# Designing a minibinder against Coil containing protein

The target is Coil containing protein.

Target sequence: MSNPSINPINHYQNQVKKVHEMVESVGFTLDEICTNEWENTYQILDGEEVIFSTKAITITSARPQIRAFVEGYKYRDKEAWKI

Starting binder sequence: SEAARTLEKIATILRELDGMSKLIKSSEDEDELFVIVFDLIRLDIRYSNKVRSLEAEGDPNLIKPIAELKEVLRIVRRLRRDAIRRIREVRRNQ

This is the structural model for those sequences.
């Protein structure tokens, strides 16, 4: 019996949601901006302040950069606690 | 110039597409492969629209950039077929 949650559009939406949740897990928000005909801009915000920005043609290309930012933030946050 | 800017963007696009090609070959995650398929559909639409826009300018200096962008489209379409085939392989192995 088919599972509606595995159709192609739901797979895409679920992966986008996971990237948002990753950013939100450290207290920030993620925006995707289609600002030109070549690529997207992905921004991480703390409230209204943009604290990270990168460009990529797809969310697939952006995901490792976003993960690297989030992991780097977690590392620096842990170091602050040691002081 | 517009021709120089277009060629620079094409070089960046080709590097990102090479990364997607490697991921298509290595990924065993069906969800990830579907994201790639939808990414490539979006790129097909976006770059097809850009080709039409550049052709409408009628600028002879854009002939080479347009040809190279059409080659990008052929690669996008090939990668979409490869990703769909890869999804079928992953499903068969589950």

All structures here, and all verdicts on whether binding rises, falls or holds, come from computation rather than measurement.

## The second helix and its neighbors

Q: What does R42F, in the binder's second helix, do to the starting design?

A: Predicted binding is about unchanged. Arginine hydrogen-bonds to target Y12, whereas phenylalanine finds no lasting partner, so that bond seems dispensable here. The start remains the working design.

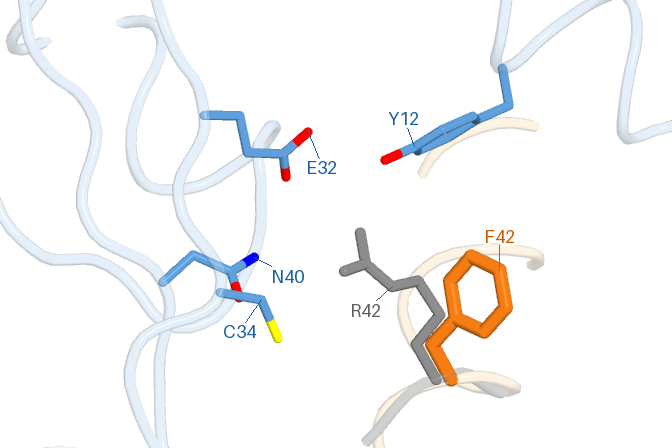
R42F near target Y12, E32, C34 and N40, with the old side chain gray, the new one orange and target residues blue. In every panel, a dashed line is a polar contact in that particular model; only those that persist from model to model count as bonds in the text.

Q: How does L23F/K50R, in the first and second helices, fare?

A: The calculation disfavors it. Binder L23 grazes target T60, while K50 lies against target W38 and forms a salt bridge with E37. Arginine preserves the charge, but the variant cannot be placed reliably, leaving the cause open.

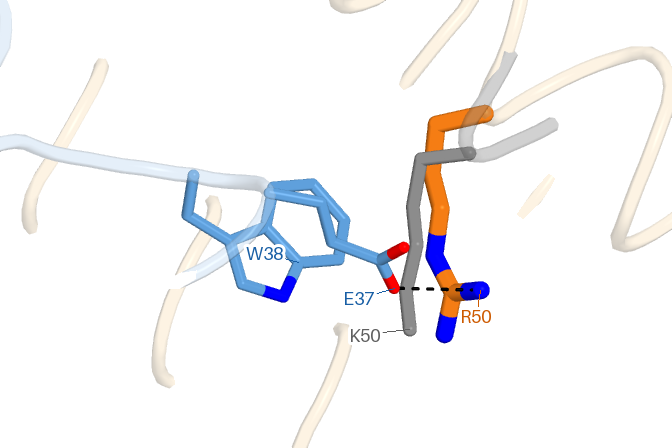
K50R beside target E37 and W38.

Q: What follows from F34Q/F38V in the second helix?

A: Computed binding stays level, and neither substitution is kept. Binder Q34 still meets target P8 and H11, and V38 still covers target P8, I9 and Y12, although binder D39 loses its bond to the target's T60 backbone. The aromatic rings appear replaceable.

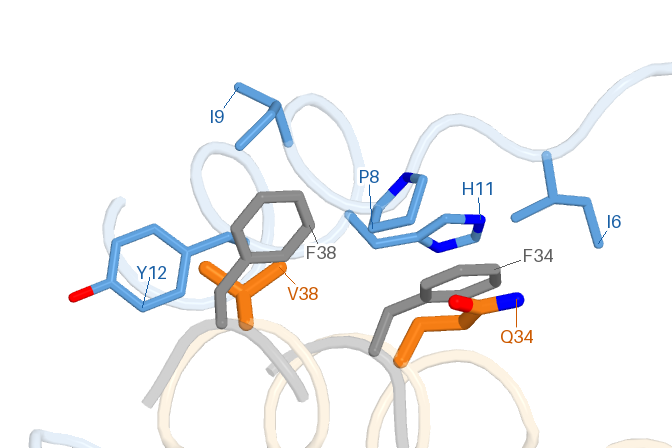
F34Q/F38V among target I6, P8, I9, H11 and Y12.

Q: What about F38W/L69K, which also involves the third helix?

A: It is predicted to impair binding. Both new side chains keep their predecessors' partners, but binder T6 and I13 lose contact with target W38. Placing charged K69 against that ring may be costly, as may the extra bulk at binder position 38.

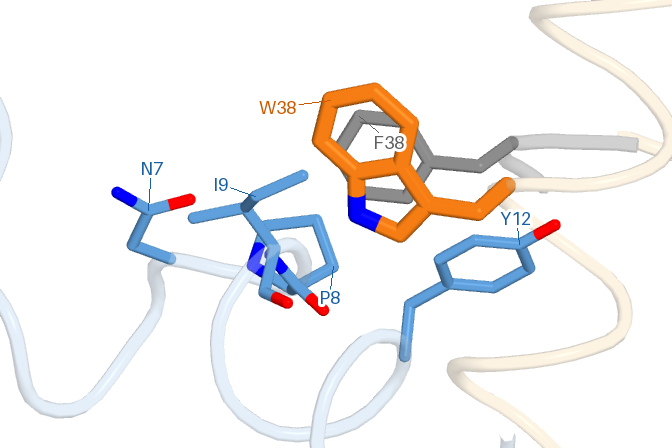
F38W beside target N7, P8, I9 and Y12.

## Around target T58 and T60

Q: How does L23F/D39N compare with the working design?

A: Computed binding goes down, and no dependable complex emerges. Binder D39 normally touches target T58 and hydrogen-bonds to T60's side chain and backbone. Neutral asparagine may do this less well, but L23F appears in both poorly placed variants so far and could be responsible.

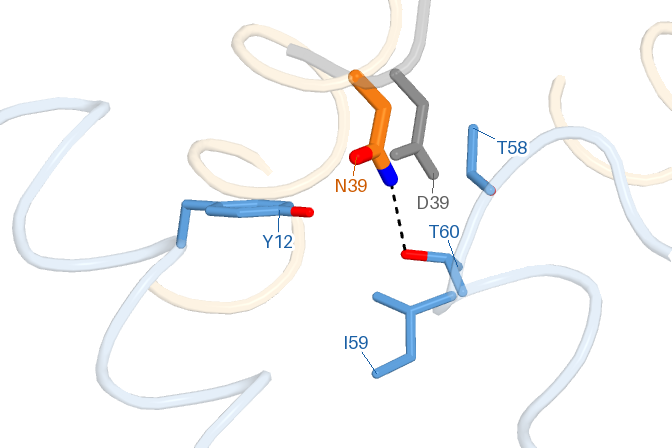
D39N near target Y12, T58, I59 and T60.

Q: What is the effect of D39A/K50A?

A: The predicted effect is strongly negative, with the binder's position uncertain. Alanine can supply neither D39's hydrogen bonds to target T60 nor K50's salt bridge to target E37. Either loss could matter.

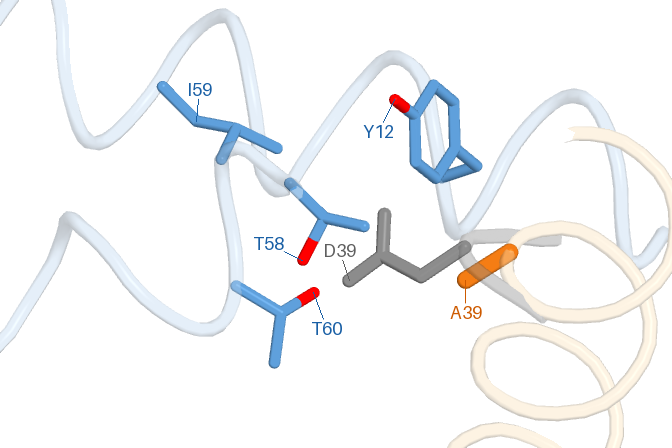
D39A near target Y12, T58, I59 and T60.

Q: What does M20H do in the first helix?

A: It is predicted to strengthen binding and enters the working design. Methionine only brushes target T58, while histidine rests against I57, T58 and T60 and hydrogen-bonds to T58. A ring with polar nitrogens probably suits threonines, which offer both methyl and hydroxyl groups.

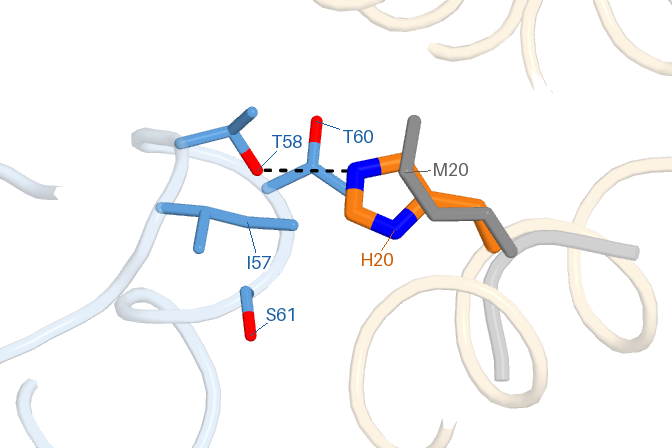
M20H beside target I57, T58, T60 and S61.

## The target's N-terminal loop and helix

Q: How does F34Q/R91L, in the second and third helices, fare?

A: The calculation favors it, and both substitutions are carried forward. Where phenylalanine lay against target P8 and H11, glutamine now hydrogen-bonds to the backbone of target S5 and N7 and touches I6 and H11. Binder V37 and I87 gain contacts with target P8 and I6, respectively. Binder L91 skims S5, where arginine had no stable partner. An amide suits exposed loop backbone, but F34Q made no such bonds alongside F38V, so it cannot take sole credit.

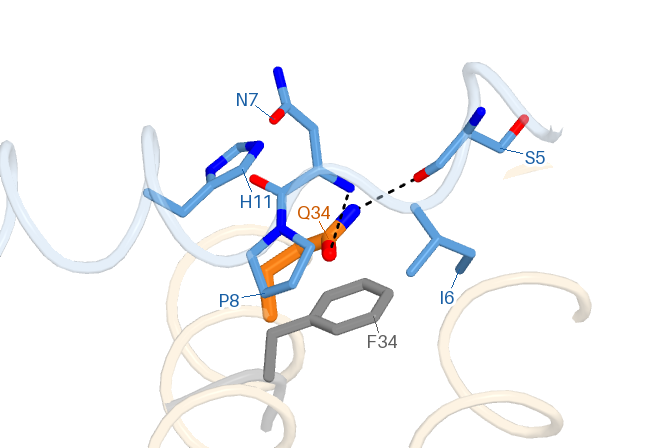
F34Q among target S5, I6, N7, P8 and H11.

Q: What happens with S21L/F38A?

A: Computed binding goes up, and the working design takes both. Binder position 21, in the first helix, has no persistent target contact either way. Binder A38 gives up target I9 but keeps P8 and Y12, and binder R42 now packs against Y12. The smaller side chain may ease the fit, though leucine could also help by stabilizing its helix.

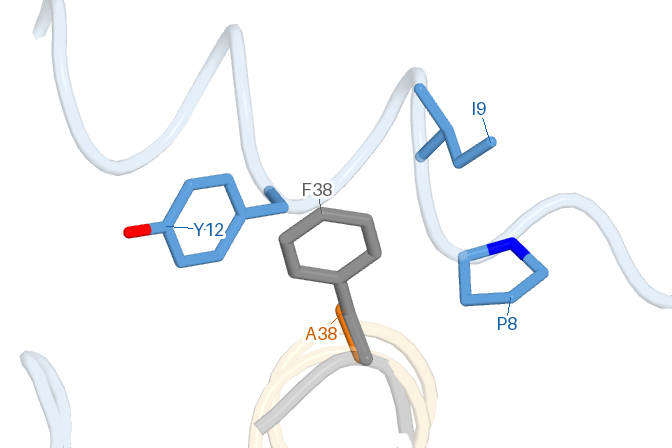
F38A beside target P8, I9 and Y12.

Q: What does A38V do on its own?

A: It is predicted to weaken binding greatly. Valine touches target P8 and Y12 as alanine does, but binder Q34 loses target I6 and its backbone bonds to S5 and N7. Branching may shift the helix away from the loop. Valine was tolerated earlier, in a comparison with a design that lacked those bonds.

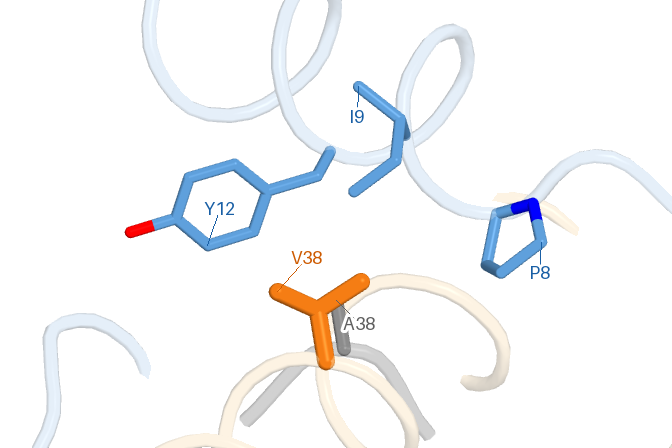
A38V beside target P8, I9 and Y12.

Q: How does D31N/I84R compare?

A: The calculation strongly disfavors it. Binder N31 keeps aspartate's hydrogen bond to target H11 but not its packing. In the third helix, R84 loses isoleucine's light touch on target I6. Binder Q34 again releases the loop, a plausible cost that cannot be assigned to either substitution.

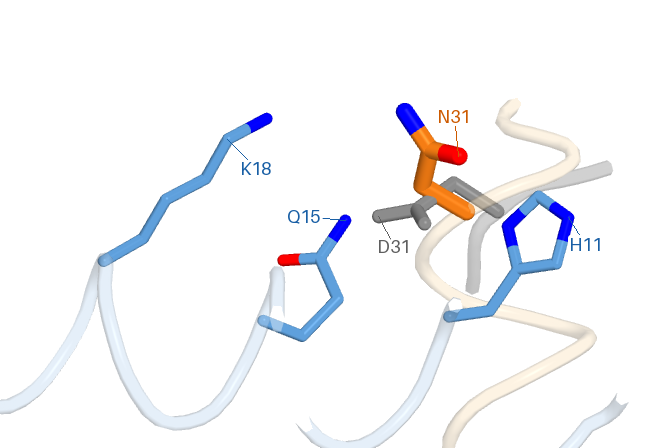
D31N near target H11, Q15 and K18.

## Along target I57, Y12 and H11

Q: What follows from E16Y/R42K, in the first and second helices?

A: Computed binding drops sharply. Binder Y16 removes a like-charge pairing with target E39 and bonds to T58, but forfeits glutamate's bonds to S61 and the I57 backbone. Binder H20 loses its T58 bond, and I13 and L17 leave target I57. Binder K42 touches target Y12 without arginine's hydrogen bond. Tyrosine may disrupt the surrounding network, though its share is not isolated.

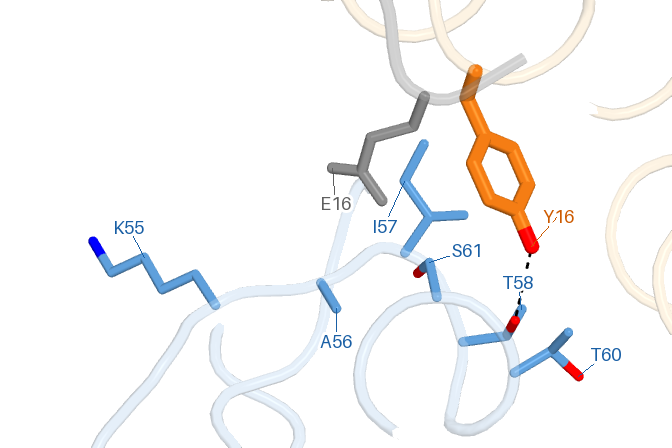
E16Y near target K55, A56, I57, T58, T60 and S61.

Q: What does A38L do?

A: Its predicted effect is heavily negative. Leucine trades target P8 for H11 and Q15 while retaining Y12, and binder Q34 loses its hold on the loop, suggesting a shifted binder. Size alone is an incomplete explanation, since Q34's backbone bonds once coexisted with phenylalanine here.

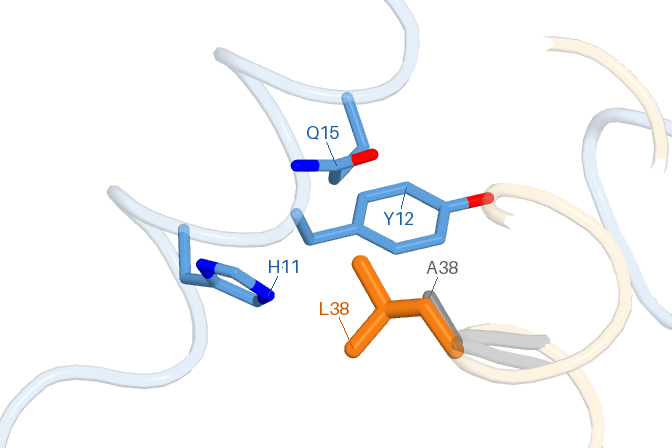
A38L near target H11, Y12 and Q15, with the old binder laid onto the new pose.

Q: How does E30R/Q34R, in the second helix, fare?

A: It is predicted to impair binding severely. Neither arginine settles on the target, so binder E30's faint contacts with target S5 and H11 vanish along with Q34's backbone bonds. Binder V37 and I87 also lose their partners, suggesting that this end of the interface loosens.

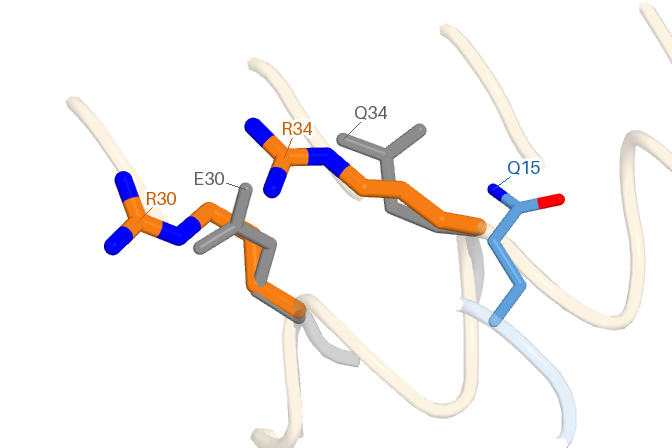
E30R/Q34R near target Q15, with the old binder laid onto the new pose.

## Target E37, W38 and the central contacts

Q: What is the effect of K50E?

A: Computed binding falls steeply, and the model finds no trustworthy placement. Reversing the charge replaces a salt bridge to target E37 with likely repulsion, a strong hint that the lysine matters.

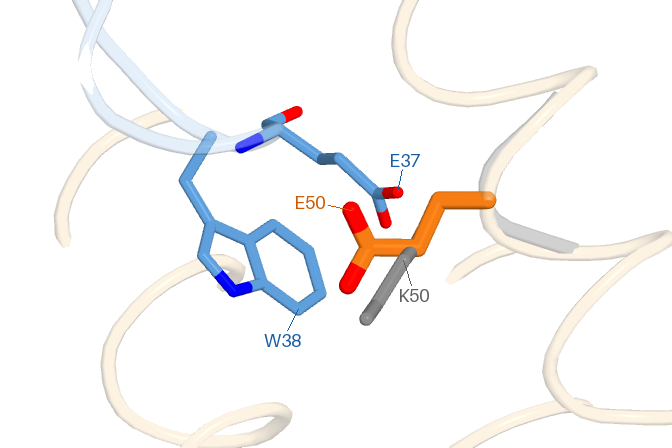
K50E near target E37 and W38, with the variant laid onto the earlier design's pose.

Q: What happens with H20F/K50F?

A: The pair is heavily disfavored by the calculation. Binder F20 still covers target T58 and T60 but cannot hydrogen-bond. Binder F50 keeps target W38 but loses E37. Packing alone seems a poor replacement for polar partners at one or both sites.

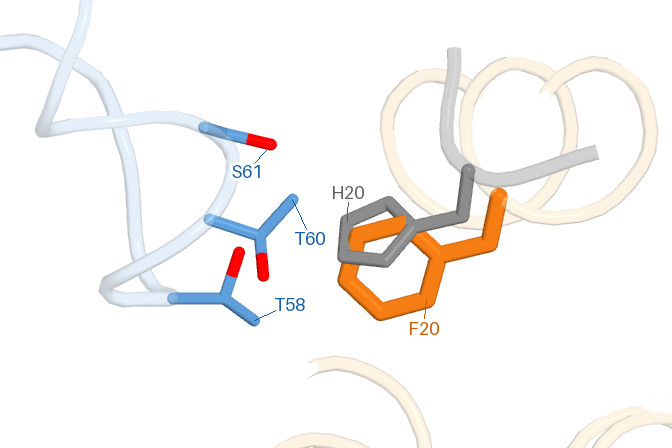
H20F beside target T58, T60 and S61.

Q: How does I36H/R42K, in the second helix, compare?

A: It is predicted to weaken binding substantially. Binder position 36 only grazes target T60 with either residue, and K42 again drops the hydrogen bond to target Y12. That bond was expendable in the starting design, so the contacts do not clearly explain this result.

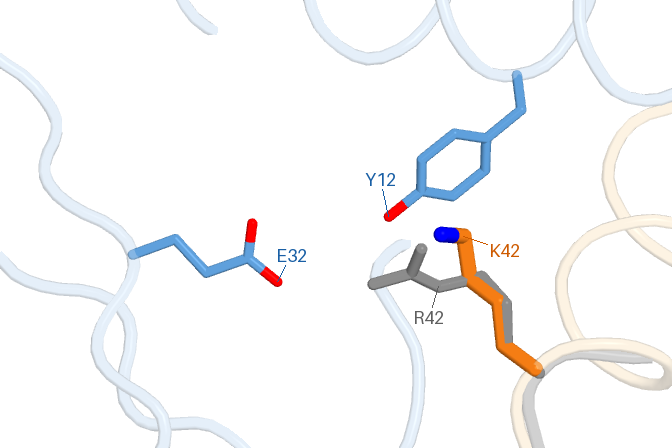
R42K near target Y12 and E32.

Q: What does L69V do in the third helix?

A: The predicted effect is neutral, and leucine stays. Valine also rests against target W38, suggesting that a smaller nonpolar side chain suffices.

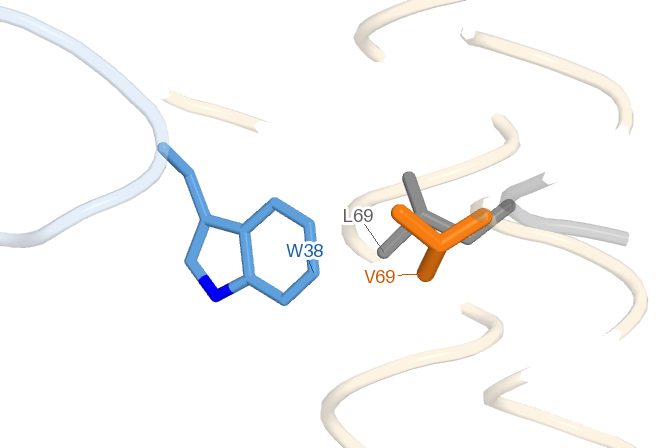
L69V beside target W38.

## What the target wants

The best design carries M20H/S21L/F34Q/F38A/R91L. It is predicted to bind far better than the start, with a confidently modelled interface.

Final sequence: SEAARTLEKIATILRELDGHLKLIKSSEDEDELQVIVADLIRLDIRYSNKVRSLEAEGDPNLIKPIAELKEVLRIVRRLRRDAIRRIREVLRNQ

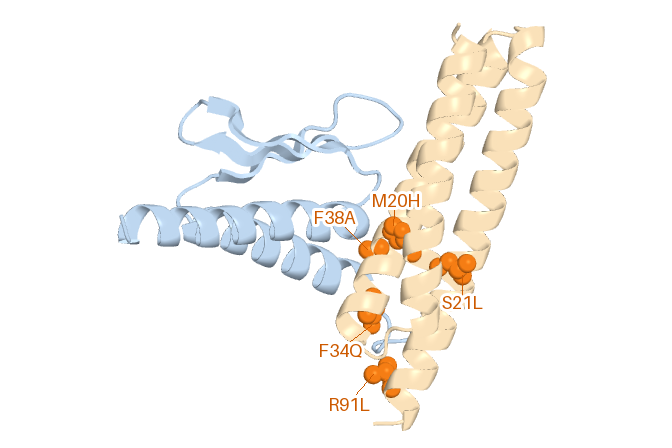
The final complex, with the target pale blue, the binder pale orange and side chains that differ from the start as orange spheres.

The predictions favor nonpolar packing bordered by well-matched polar groups. Target W38 is surrounded by binder T6, K9, I13, R46, Y47, K50 and L69, with valine also acceptable at 69. Target I57 is covered by binder I13, L17 and L43, though these were never varied.

At binder position 50, the calculations favor lysine opposite target E37 and strongly oppose glutamate. Along target I57 to S61, they favor histidine at binder position 20 for its packing and hydrogen bonding. Binder E16 and D39 also look worth keeping as hydrogen-bond acceptors, although they were changed only in pairs.

Near the target's N-terminus, the favored combination is binder Q34 bonding to loop backbone, D31 meeting target H11, and a small A38 against target P8 and Y12. In that setting, avoid valine or leucine at binder position 38, and be wary of lysine at 42 or any substitution that pulls Q34 from the loop.